Design review of an antibody Fv against a DUF192 protein

The target is a DUF192 domain-containing protein from Actinomycetes.

Target sequence: MKGRPAAAVALTLALAGCAGDSPATATVTVGSARFDVELARTADQQRAGLSDREALPAGTGMLFTFAHAGEQQVWMAGMATALDVAWISDGQVLDVLTLDPCTEPDQDTCPRWTSPGDVDALLEVPAGALTRVTAGDAVTVTETS

Starting design, numbered sequentially along each chain: VH: QVQLQESGPGLVKPSETLSLTCTVSGFSVSRATWHWVRQAPGKGLEWLGVIYPQGSTNYNTPFTSRLTISVDTSKNQFSLKLSSVTAADTAVYYCARDREFIIEHWGQGTLVTVSS VL: EIVLTQSPDFQSVTPKEKVTITCRASQSILDDLHWYQQKPDQSPKLLIKHASTLLSGIPSRFSGSGSGTDFTLTINSLEAEDAATYYCQQNSFFPYTFGQGTKLEIK

All structures and outcomes here come from comparing computed predictions, and none is measured.

Variant 1. The swap is F to S at light-chain position 93, in CDR-L3, where the ring rests against target H68 and G70. The model suggests that this leaves affinity higher than before, and the variant becomes the running best. Serine keeps the G70 contact, while light-chain I2 now meets target H68 and light-chain D32 and N91 reach target M1. A smaller side chain probably lets the light chain settle closer.

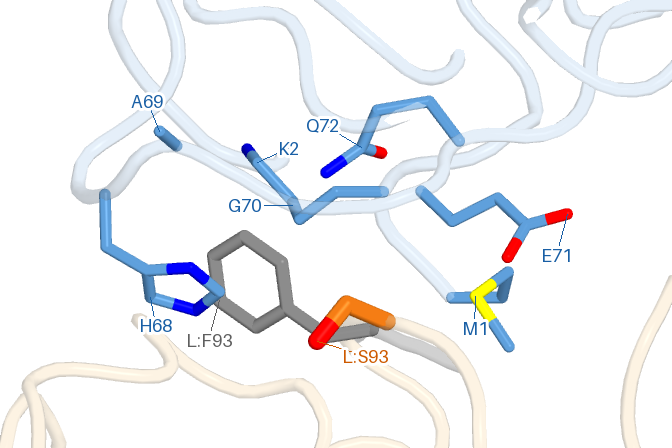
Light-chain F (gray) to S (orange) at position 93, with target residues including M1, H68 and G70 in blue. The close-ups each come from a single predicted structure, whose polar contacts are dashed; the description keeps to bonds found in a majority of the models.

Variant 2. Heavy-chain position 33, in CDR-H1, goes from T to Y. The threonine lies against target R112. On this prediction, the swap would make binding much weaker, so threonine stays. The model cannot place the variant reliably, which leaves no contacts to interpret, but the ring may be too large for the space beside R112.

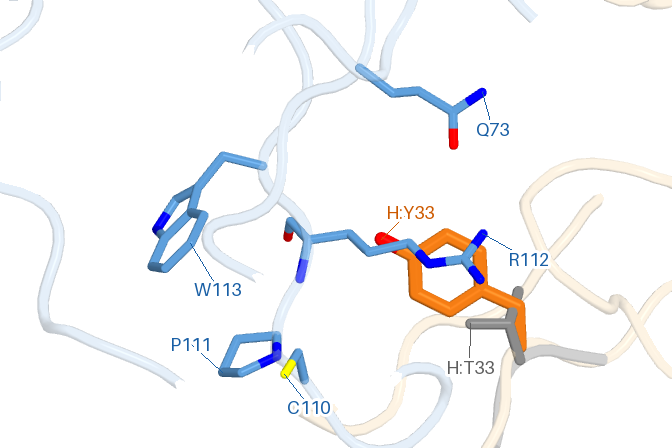
Heavy-chain T to Y at position 33, laid onto the running best's pose near target Q73, P111 and R112.

Variant 3. Y to I at light-chain position 96 replaces a CDR-L3 residue that hydrogen-bonds to target Q73. Binding drops sharply, per the model, and the swap is set aside. Isoleucine makes no consistent contact, and other contacts disappear, including heavy-chain T33 with target R112 and light-chain I2 with target H68. It likely lacks both the reach and the hydroxyl needed to hold Q73.

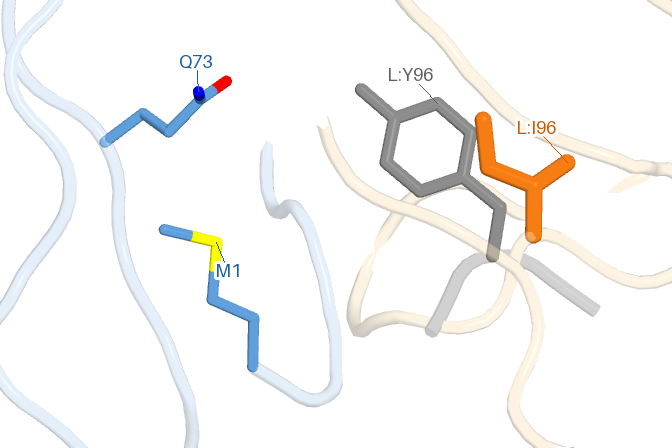
Light-chain Y to I at position 96, with target M1 and Q73.

Variant 4. The swap is D to F at heavy-chain position 98, in CDR-H3. The aspartate forms a salt bridge with target R112 while sitting near the like charge of target D108. This is likely a major setback, and the running best is unchanged. No dependable pose emerges, but losing the bridge and adding bulk plausibly cost more than relieving the repulsion gains.

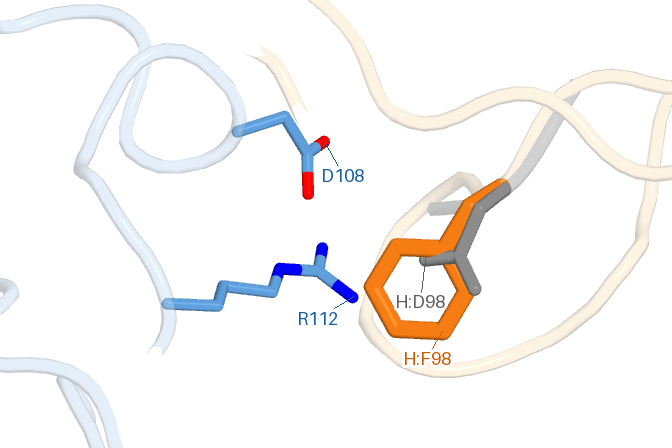
Heavy-chain D to F at position 98, laid onto the running best's pose beside target D108 and R112.

Variant 5. F to W at heavy-chain position 101 enlarges a CDR-H3 ring that sits among target M1, G3, Q73, W75 and R112. The model suggests that affinity ends up far lower, so phenylalanine stays. Tryptophan keeps the last three contacts and trades the first two for target K2 and V74. Heavy-chain Y52 loses its hydrogen bond to target T114, and light-chain I2 and D32 lose target H68 and M1. The larger ring may nudge the surrounding interface out of place.

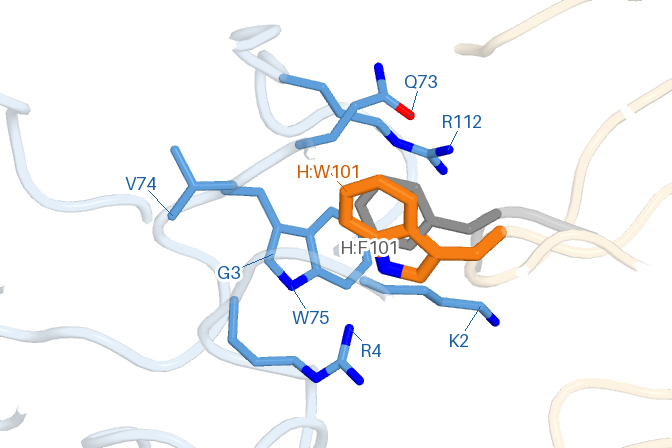
Heavy-chain F to W at position 101, with target K2, Q73, V74, W75 and R112.

Variant 6. T to Q at heavy-chain position 33 lengthens the polar side chain that touches target R112. On this prediction, binding would be weaker, and the swap is not kept. Glutamine hydrogen-bonds to target R112 and the backbone of target D108, but the losses include a salt bridge between heavy-chain R31 and target E104. Taken with the tyrosine result, this suggests that the site needs a compact residue more than extra hydrogen bonds.

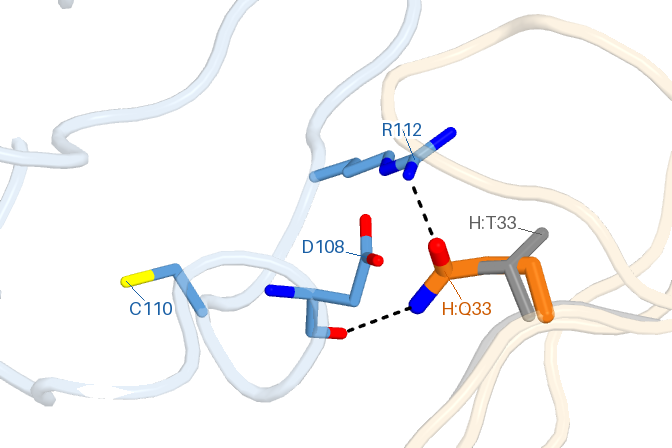
Heavy-chain T to Q at position 33, with target D108, C110 and R112.

Variant 7. Light-chain position 94, in CDR-L3, goes from F to K. The phenylalanine lies across target E71, Q73 and T114, and its backbone hydrogen-bonds to that of E71. Modelled binding falls steeply, so the running best stands. Lysine forms a salt bridge with E71, but the pose shifts and heavy-chain T33 loses contact with target R112. One exposed charge pair apparently cannot replace the ring's broad packing.

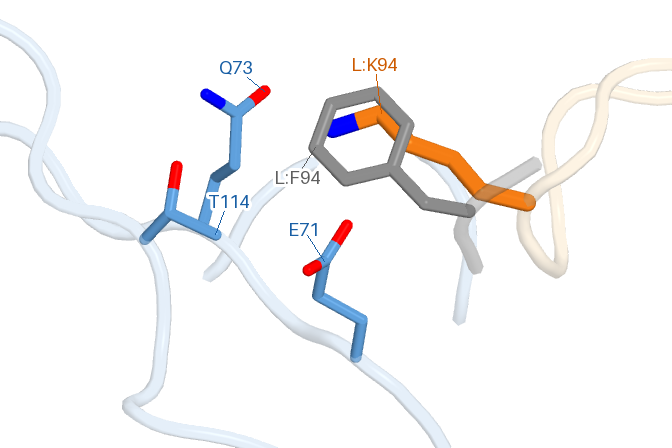
Light-chain F to K at position 94, with target E71, Q73 and T114.

Variant 8. The swap is S to L at light-chain position 93, where serine touches target G70. It is likely a setback, and serine is retained. Leucine still meets G70, but the contacts that light-chain I2, D32 and N91 gain in variant 1 are gone. Leucine and phenylalanine both trail serine, which suggests that this target loop prefers a small, polar neighbour.

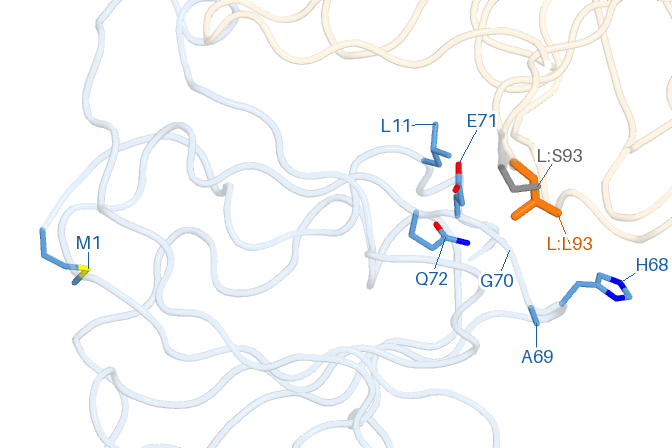
Light-chain S to L at position 93, with target M1, H68 and G70.

Variant 9. Y to W at light-chain position 96 puts a different aromatic in place of the hydrogen-bond partner of target Q73. The model suggests that this leaves affinity much lower, so tyrosine stays. Tryptophan only grazes target K2 and the bond to Q73 is lost, although light-chain F94 picks up a K2 contact. Since isoleucine also fares badly, the position probably depends on tyrosine's shape and the placement of its hydroxyl.

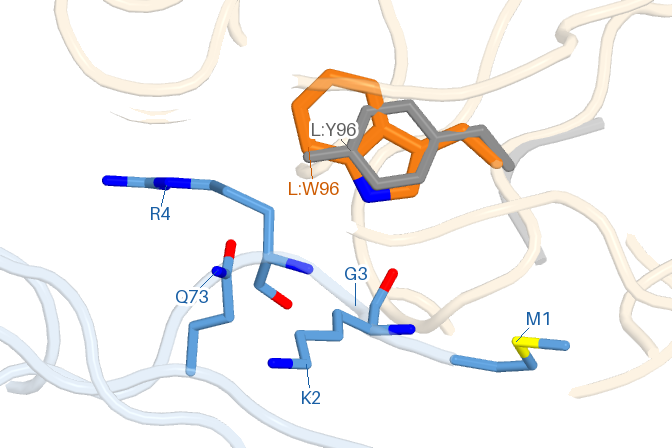
Light-chain Y to W at position 96, with target M1, K2 and Q73.

Variant 10. F to D at heavy-chain position 101 substitutes a short acid for the ring lying against target M1, G3, Q73, W75 and R112. On this prediction, binding would be far weaker, and the swap is dropped. The variant's placement is too uncertain to show contacts. Aspartate could in principle pair with R112, but it likely gives up too much packing and is costly to bury beside W75.

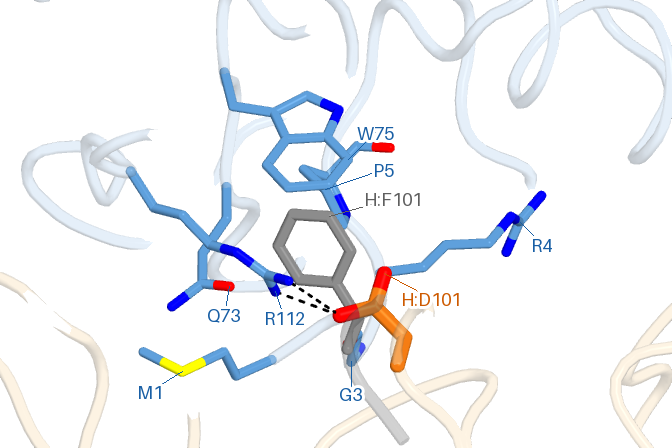
Heavy-chain F to D at position 101, with target M1, G3, Q73, W75 and R112.

Variant 11. Heavy-chain position 52, in CDR-H2, goes from Y to Q. The tyrosine hydrogen-bonds to target Q73 and T114 and leans on target Q73 and R112. Binding rises, per the model, and this becomes the running best, with light-chain S93 carried along. Glutamine keeps the Q73 bond and the R112 contact but gives up T114. Light-chain S93 now touches and hydrogen-bonds to target H68, replacing a bond from light-chain S92, while light-chain D32 and N91 leave target M1. A slimmer, flexible residue may let the Fv seat better, though these mixed changes do not settle the cause.

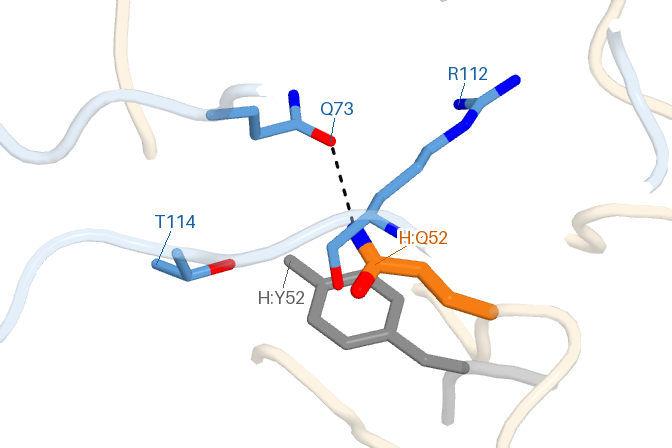
Heavy-chain Y to Q at position 52, with target Q73, R112 and T114.

Variant 12. The swap is R to K at heavy-chain position 99, a CDR-H3 residue that forms a salt bridge with target D108. It is likely a wash, so arginine stays. Lysine makes only faint contact with D108. A positive charge nearby may be enough, or the bridge may contribute little.

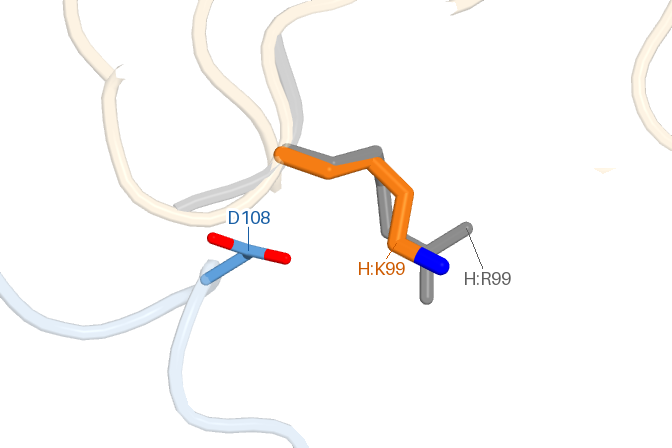
Heavy-chain R to K at position 99, with target D108.

Variant 13. I to Q at light-chain position 29 alters a CDR-L1 residue that just brushes target H68. The model suggests that affinity stays about where it was, and the swap is not carried forward. Glutamine skims target A67 and H68, and light-chain S28 gains a contact with A67. These contacts are probably too peripheral to matter much.

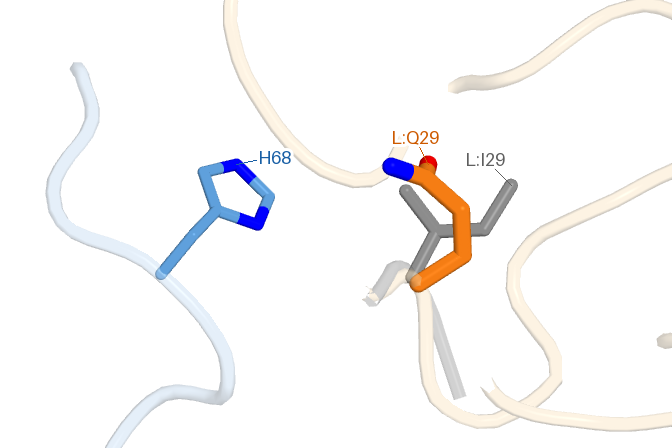
Light-chain I to Q at position 29, with target H68.

Variant 14. F to Y at heavy-chain position 27 adds a hydroxyl to a CDR-H1 ring that scarcely reaches target D106. On this prediction, binding would be little different, so phenylalanine stays. Tyrosine rests against D106 and hydrogen-bonds to it. The new bond may do little more than replace one that the acid would make with water.

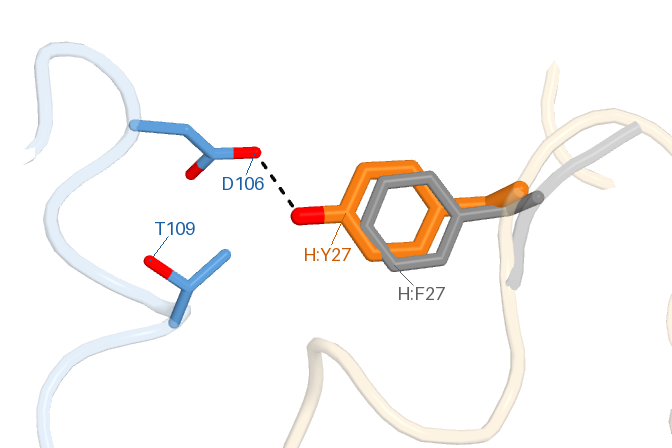
Heavy-chain F to Y at position 27, with target D106 and T109.

The best design overall is variant 11, which combines F to S at light-chain position 93 with Y to Q at heavy-chain position 52. Its predicted binding is far better than that of the starting design, and its interface is modelled with confidence.

Final design: VH: QVQLQESGPGLVKPSETLSLTCTVSGFSVSRATWHWVRQAPGKGLEWLGVIQPQGSTNYNTPFTSRLTISVDTSKNQFSLKLSSVTAADTAVYYCARDREFIIEHWGQGTLVTVSS VL: EIVLTQSPDFQSVTPKEKVTITCRASQSILDDLHWYQQKPDQSPKLLIKHASTLLSGIPSRFSGSGSGTDFTLTINSLEAEDAATYYCQQNSSFPYTFGQGTKLEIK

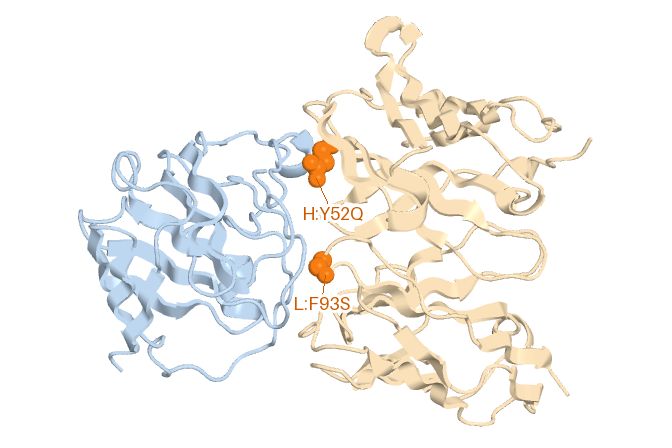
The whole final complex, with the target in pale blue, the binder in pale orange and the side chains that differ from the start as orange spheres.

The predictions favor a binder centred on target Q73 and R112, both in loops. Heavy-chain F101 and light-chain F94 supply aromatic packing, light-chain Y96 hydrogen-bonds to Q73, and heavy-chain D98 sets an acid against R112. Around this core, the model prefers modest polar side chains: threonine at heavy-chain position 33, glutamine at heavy-chain position 52, and serine at light-chain position 93, facing target H68 and G70. Heavy-chain position 99 accepts either arginine or lysine near target D108. Salt bridges from heavy-chain R31 to target E104 and from light-chain D31 to target R47 also appear, though no variant isolates their value.

The predictions argue against enlarging the core rings to tryptophan, trading them for charged or aliphatic residues, replacing the acid at heavy-chain position 98 with a ring, or adding bulk at heavy-chain position 33 or light-chain position 93. Extra contacts around heavy-chain position 27 and light-chain position 29 bring no clear computed gain, so the predictions favor preserving the fit of the core over adding bonds at its edges.